Q: What surface does this minibinder cover on its target, the heme-degrading monooxygenase IsdG from Bacillales?

The target sequence is: MIVVQNKFQTKKGFGEKMGAAFTKNDLETFKGFIRVEVLLTQGVEETDELSVNMYWEDKESFETWRNSDSFKKSHARPAEGSSEAKTESPIISNKISIFDVVAVKEGAVTK

The 71-residue starting binder is: PSRRERMRAILLDVIETYRRKGETDNVEIFQYVLNDLDNGKVSAGYVERVLNIFADHGFMVVRETLLRYSQ

A: It covers a largely hydrophobic patch formed by the target's helical Phe14, Met18 and Phe22, strand residue Phe8 and loop residue Ile91, and extends to Phe71. Charged target residues, including Lys17, Lys24, Asp26 and Asp69, also meet the binder. All structures and binding outcomes here are computed predictions, with nothing measured.

Q: What does the first trial, D56K+G58W, do in the binder's helix 3 and the following loop?

A: It gives a far poorer predicted binder, with no reliable placement on the target. Originally, Asp56 only grazes the target, while Gly58 makes a backbone hydrogen bond to target Asp26. Tryptophan may not fit that turn, but the charge reversal could also be responsible.

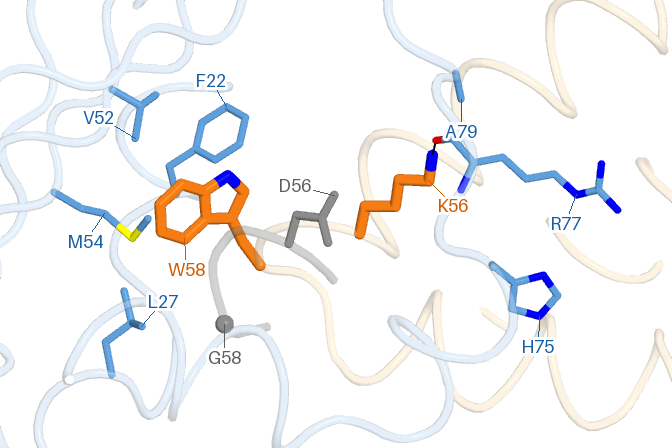
D56K+G58W is shown near target Phe22, Val52 and His75, with old side chains gray, new ones orange and target residues blue. These views use one predicted model apiece and draw its polar contacts as dashes; a bond that most other predictions lack is treated as absent in the text.

Q: What about R49K+M60R, in helices 3 and 4?

A: This pair is predicted to be very harmful, so the starting design stays. There, Arg49 rests against target Gly81, and Met60 touches target Asp26 and hydrogen-bonds to it through its own backbone. The variant has no dependable pose, leaving the cause unclear.

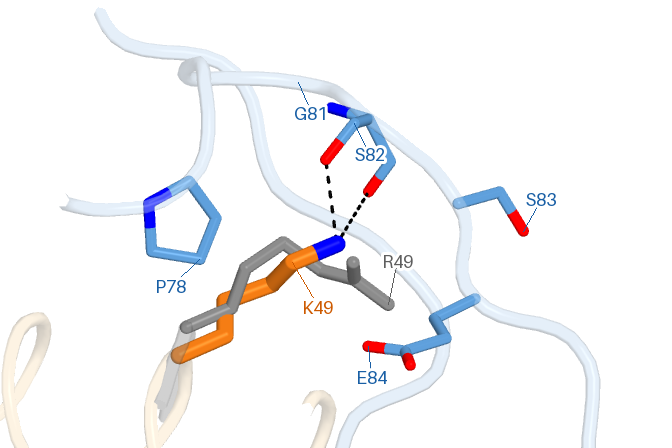
R49K is shown with target Pro78, Gly81 and Ser82.

Q: And R49W alone?

A: It is a better predicted binder and becomes the best design so far. Where arginine meets target Gly81, tryptophan lies against target Ile91 and Ser93. Its broad ring probably buries more nonpolar surface.

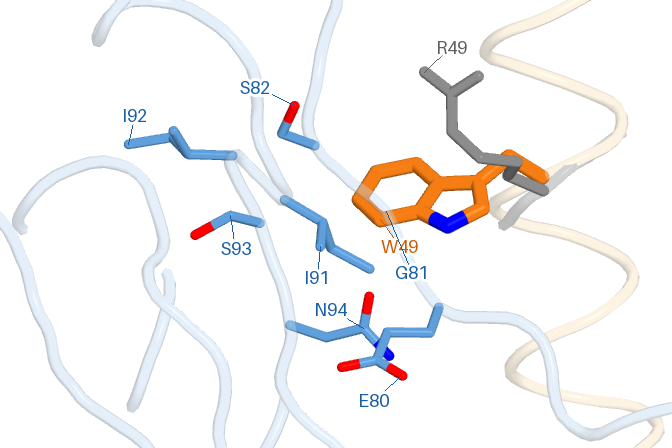
R49W appears beside target Gly81, Ile91 and Ser93.

Q: Building on that, how does I29W+L67E fare, in helices 2 and 4?

A: It is predicted to be deleterious and is dropped. Position 29 keeps target Lys17 and Met18 but trades Phe14 for Ile91, while position 67 keeps target Ser70 and loses Phe71. Binder Asp56 picks up Phe71, but binder Tyr32 loses its hydrogen bond to target Lys11 and its contact with Pro90. The larger ring may disturb its neighbor, though neither replacement is isolated.

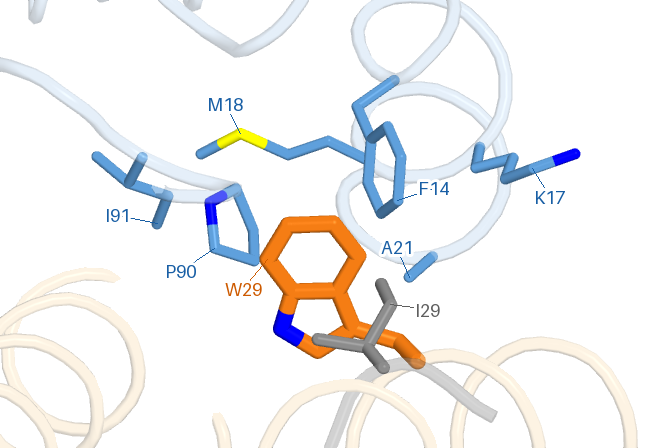
I29W is drawn among target Phe14, Lys17, Met18 and Ile91.

Q: What comes of N52L+F59E, in helix 3 and the loop after it?

A: The pair is predicted to be helpful, and both are carried forward. Leu52 still touches target His75, without asparagine's hydrogen bond. Glu59 keeps target Ala21 but gives up phenylalanine's contacts with Phe22, Lys24 and Asn25. Elsewhere, target Lys24 switches its salt bridge from binder Asp25 to Glu23, and binder Gly58 loses its backbone bond. These mixed changes do not readily explain the gain.

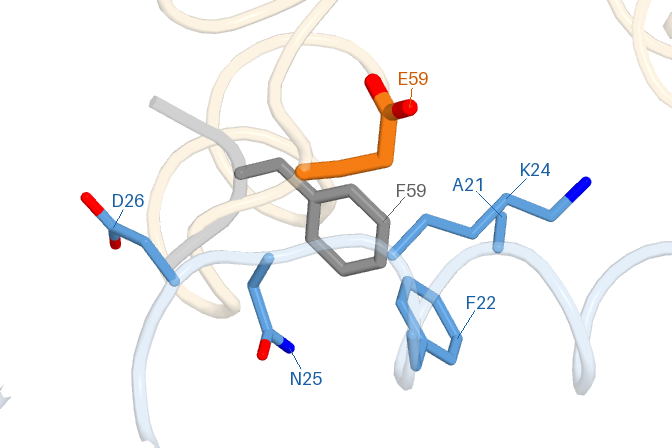
F59E is shown with target Ala21, Phe22, Lys24 and Asn25.

Q: What does I29W do by itself on this design?

A: The result is a far poorer predicted binder, with no trustworthy pose. Ile29 fits against target Phe14, Lys17 and Met18, and tryptophan may be too bulky in these surroundings.

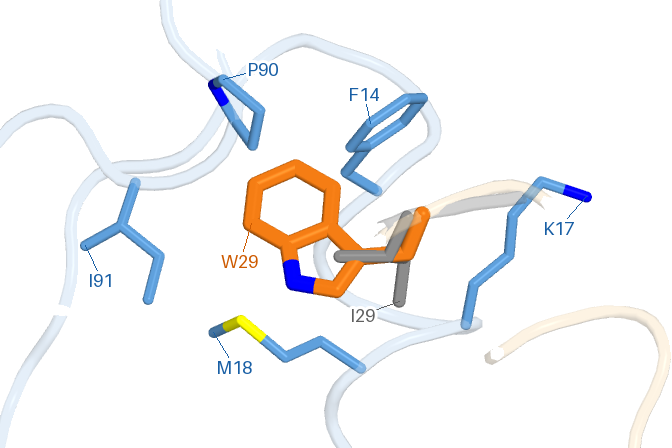
I29W is overlaid on the earlier pose, near target Phe14, Lys17 and Met18.

Q: How about W49Q+H57N, both in helix 3?

A: Together they are predicted to be strongly deleterious. Trp49 covers target Gly81, Ser82, Ile91 and Ser93, whereas glutamine only brushes Ser83. Asn57 retains target Phe22 and Val52 but loses Asn6, Phe8 and the backbone hydrogen bond to Asn25. Both smaller side chains probably leave space that the rings fill.

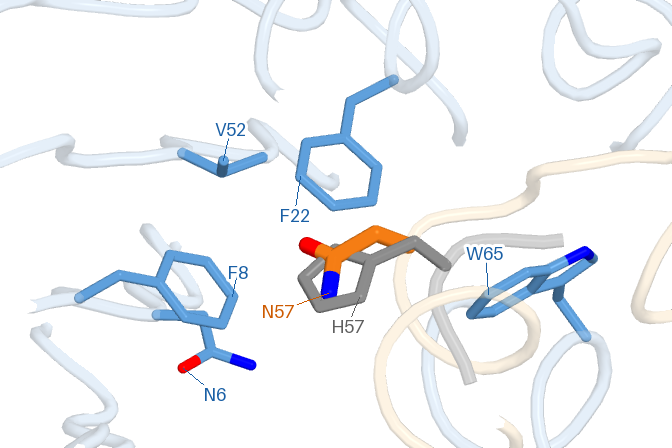
H57N appears among target Asn6, Phe8, Phe22 and Val52.

Q: And M60E+R63G, in helix 4?

A: That makes a much poorer predicted binder, whose position on the target is uncertain. Met60 normally touches target Asn25 and bonds backbone to backbone with Lys24, while Arg63 forms salt bridges with target Asp26 and Asp69. Removing a positive charge and adding a negative one probably suits this acidic patch badly.

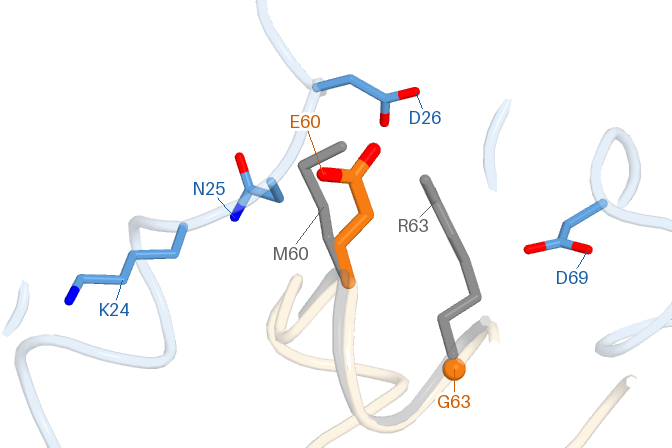
M60E+R63G is overlaid on the earlier pose, beside target Lys24, Asn25, Asp26 and Asp69.

Q: What happens with Y46L+G58L, in helix 3 and the following loop?

A: The pair is predicted to be very harmful, and no convincing complex forms. Tyr46 lies along target Ser83, Ser89 and Ile91 and hydrogen-bonds to the Ile91 backbone, which a leucine side chain cannot do. Gly58 has little target contact, but its flexibility may matter to the loop.

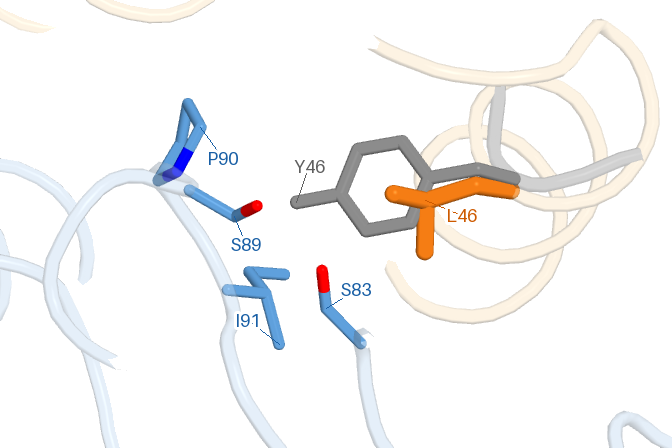
Y46L is superposed on the earlier pose, with target Ser83, Ser89 and Ile91.

Q: What of I53Y+D56Q, within helix 3?

A: This is a far poorer predicted binder, without a reliable pose. Ile53 nestles against target Phe8, Phe22 and Ile91, and Asp56 pairs with target Arg66. Tyrosine may overfill the hydrophobic site, and glutamine cannot keep the salt bridge, so either could contribute.

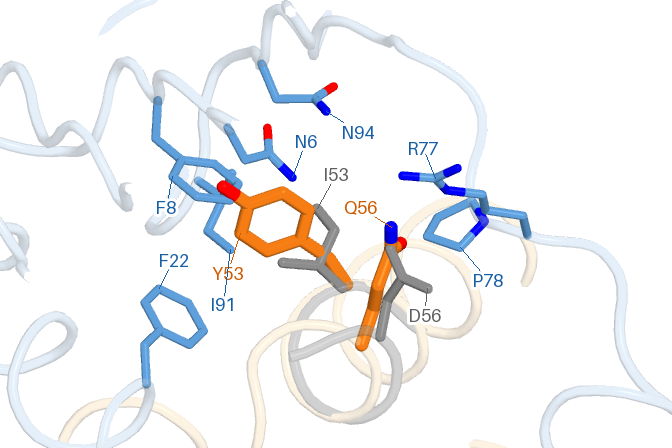
I53Y+D56Q is laid onto the earlier pose, near target Phe8, Phe22, Pro78 and Ile91.

Q: How does Y32E+W49A fare, across helices 2 and 3?

A: It is predicted to be strongly deleterious, leaving the binder with no settled placement. Tyr32 touches target Lys11, Phe14 and Pro90 and hydrogen-bonds to the Glu88 backbone, while Trp49 reaches from target Gly81 to Ser93. Losing both rings presumably removes much of the hold on this region.

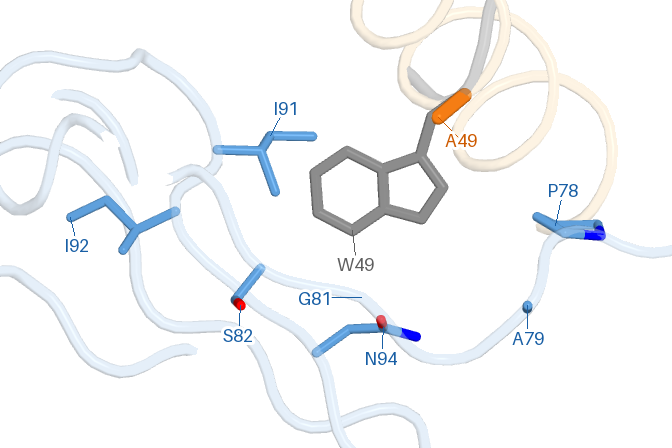
W49A is overlaid on the earlier pose, by target Gly81, Ser82 and Ile91.

Q: And E23N+D36N, in the loop before helix 2 and the helix itself?

A: The variant is a much poorer predicted binder. Asn23 loses glutamate's salt bridge to target Lys24, although binder Asp25 gains one there. Position 36 only skims the target near Pro90 either way. Binder Ile29 also loses target Phe14, and binder Phe54 loses target Met18, so Glu23 may help seat the binder, though its effect is not isolated.

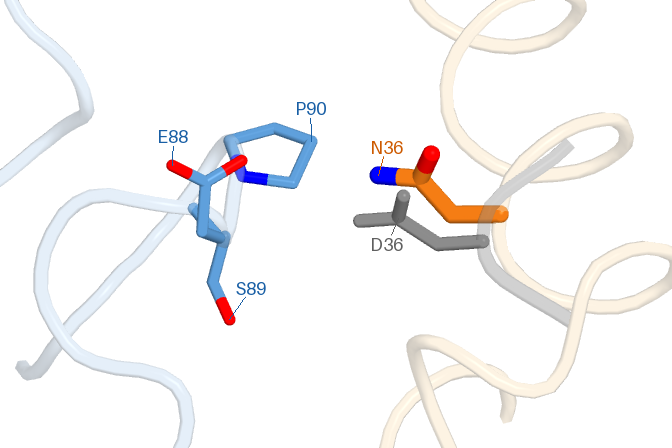
D36N is drawn with target Glu88, Ser89 and Pro90.

Q: What does L52G+L67E do, in helices 3 and 4?

A: It is predicted to be roughly neutral and is not kept. Position 52 lets go of target His75 and position 67 of target Phe71, while binder Trp49 gains target Pro78. The two leucine contacts appear dispensable here.

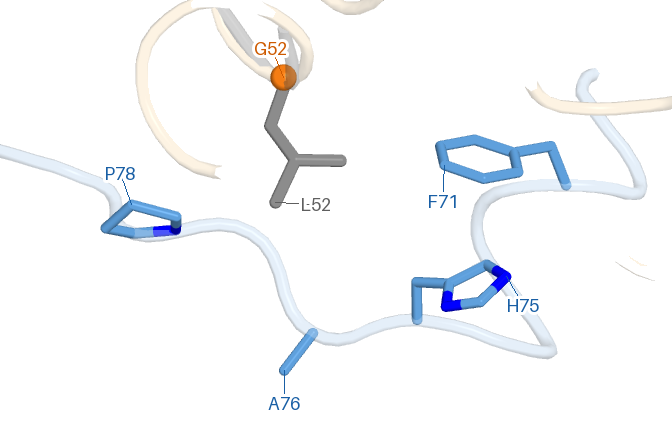
L52G appears near target Phe71, His75 and Pro78.

Q: What about Y32E alone?

A: It is predicted to be very harmful even with Trp49 present, and yields no dependable pose. Glutamate probably cannot replace the ring against target Phe14 and Pro90, and its carboxylate cannot donate tyrosine's hydrogen bond to the target's Glu88 backbone.

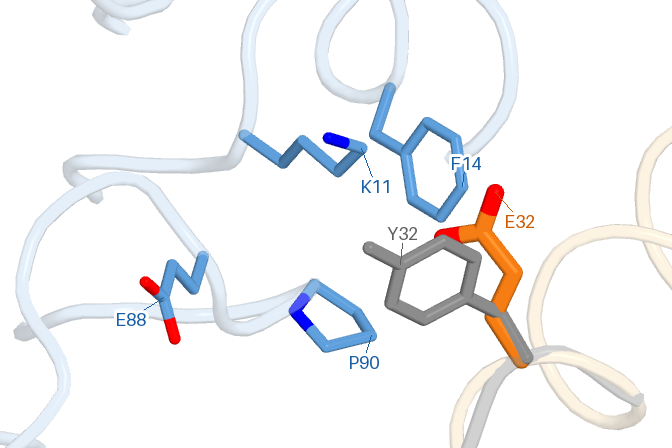
Y32E is superposed on the earlier pose, with target Lys11, Phe14, Glu88 and Pro90.

Q: How does N26L+I29W turn out, in helix 2?

A: It is predicted to be beneficial and becomes the best design so far. Leu26 rests on target Ala21, which asparagine hardly reaches. Trp29 keeps isoleucine's contacts with target Phe14, Lys17 and Met18, adds Pro90 and Ile91, and hydrogen-bonds to the Phe14 backbone. Some contacts go, including binder Ile53 with target Phe22. Since I29W alone fares badly on the same background, Leu26 seems to help accommodate the ring. N26L alone is untested.

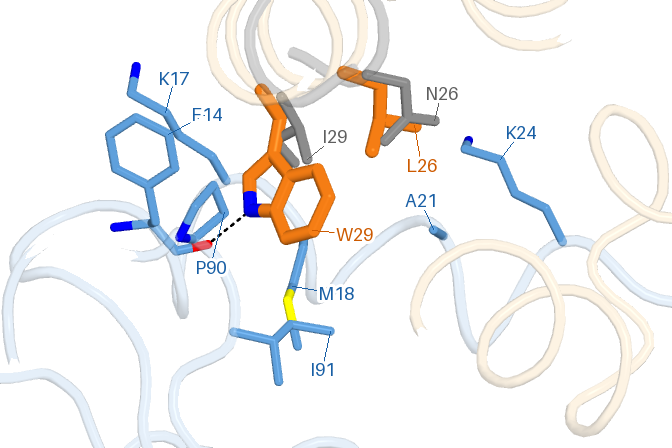
N26L+I29W is shown with target Phe14, Met18, Ala21, Pro90 and Ile91.

Q: And L67E by itself on that design?

A: It is predicted to be harmless, with no clear gain, so leucine stays. Glutamate loses the contact with target Phe71 and finds no lasting substitute, again suggesting that this contact contributes little.

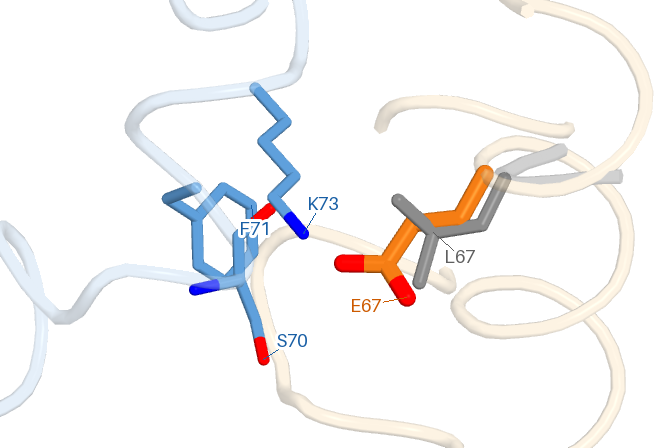
L67E is drawn beside target Ser70, Phe71 and Lys73.

Q: What does F54N do in helix 3?

A: It gives a far poorer predicted binder. Phenylalanine presses against target Ala21 and Phe22, which the small, polar asparagine scarcely reaches. Binder His57 also loses its backbone hydrogen bond to target Asn25. The ring probably both covers hydrophobic surface and steadies its neighbors.

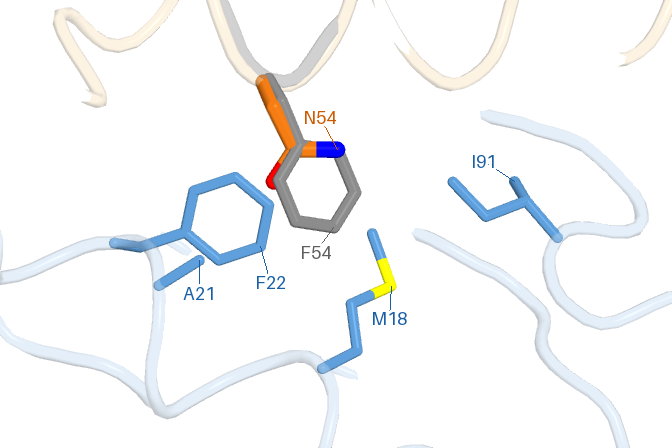
F54N appears with target Met18, Ala21 and Phe22.

Q: How about E28H+K41R, in helix 2 and the loop after it?

A: The pair is predicted to be about neutral and is not adopted. Binder positions 28 and 25 both lose salt bridges to target Lys17. Lys41 only grazes target Ala85, and arginine finds no stable partner. Those bridges may be worth little, as is common where water competes for charges.

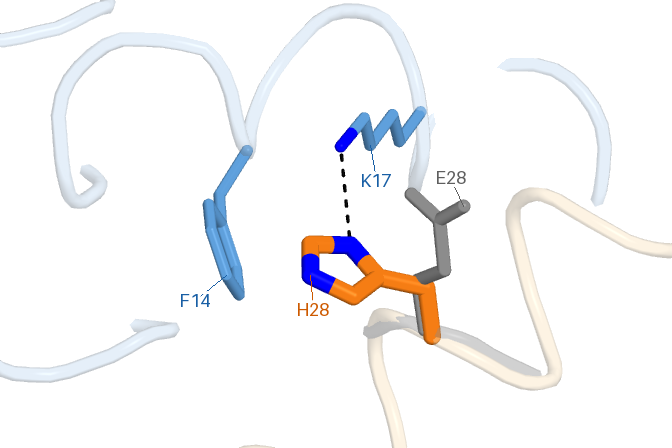
E28H is shown near target Phe14 and Lys17.

Q: And E28F+D56N, in helices 2 and 3?

A: It is about as good a predicted binder, so the best design so far stands. Phe28 exchanges the salt bridge for packing against target Phe14 and Lys17. Asn56 loses aspartate's bridge to target Arg66 and its contact with Pro78. The effects may cancel, or both may be small.

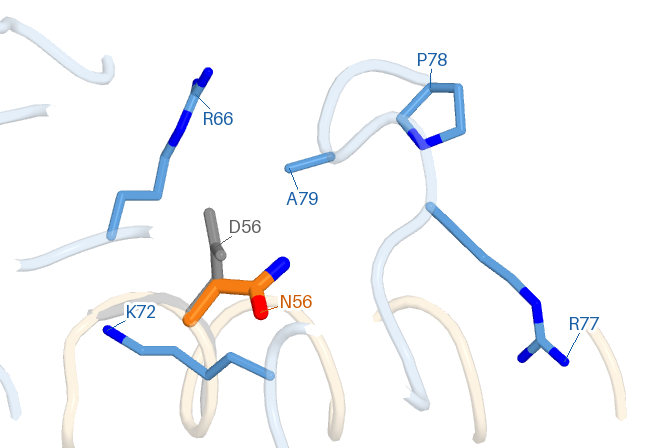
D56N is drawn with target Arg66, Lys72 and Pro78.

Q: Which design is best overall?

A: The one carrying N26L+I29W+R49W+N52L+F59E, a far better predicted binder than the start, with a confidently modelled interface.

Its sequence is: PSRRERMRAILLDVIETYRRKGETDLVEWFQYVLNDLDNGKVSAGYVEWVLLIFADHGEMVVRETLLRYSQ

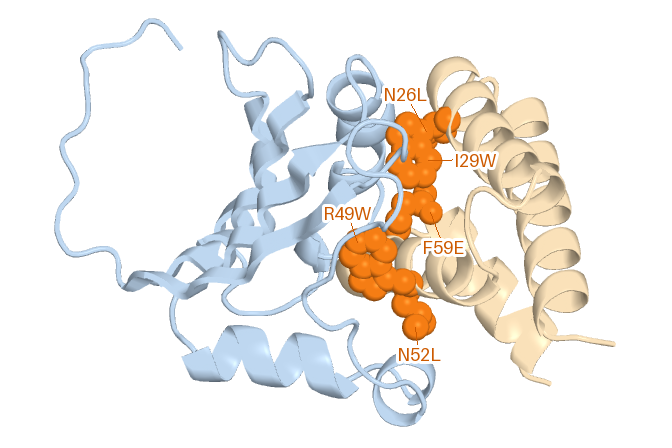
The whole final complex shows the target in pale blue, the binder in pale orange and side chains that differ from the start as orange spheres.

Q: What does this target want from a binder?

A: The predictions favor large aromatic side chains on its hydrophobic patch and the adjoining loop. Single replacements support binder Trp49 against target Ile91 and Ser93, binder Tyr32 against target Phe14 and Pro90, and binder Phe54 against target Ala21 and Phe22. Binder Trp29 is favored only when accompanied by Leu26.

Paired replacements suggest, less firmly, keeping the binder's hydrogen-bonding Tyr46, compact hydrophobic Ile53, His57 ring and flexible Gly58. They also point to complementary charges, with binder Glu23 facing target Lys24 and binder Arg63 facing target Asp26 and Asp69. Binder positions 28, 41, 52 and 67 look more tolerant.

The predictions argue against trading the key rings for small or charged residues and, more tentatively, against adding bulk at binder positions 53 and 58 or negative charge beside the target's acidic patch.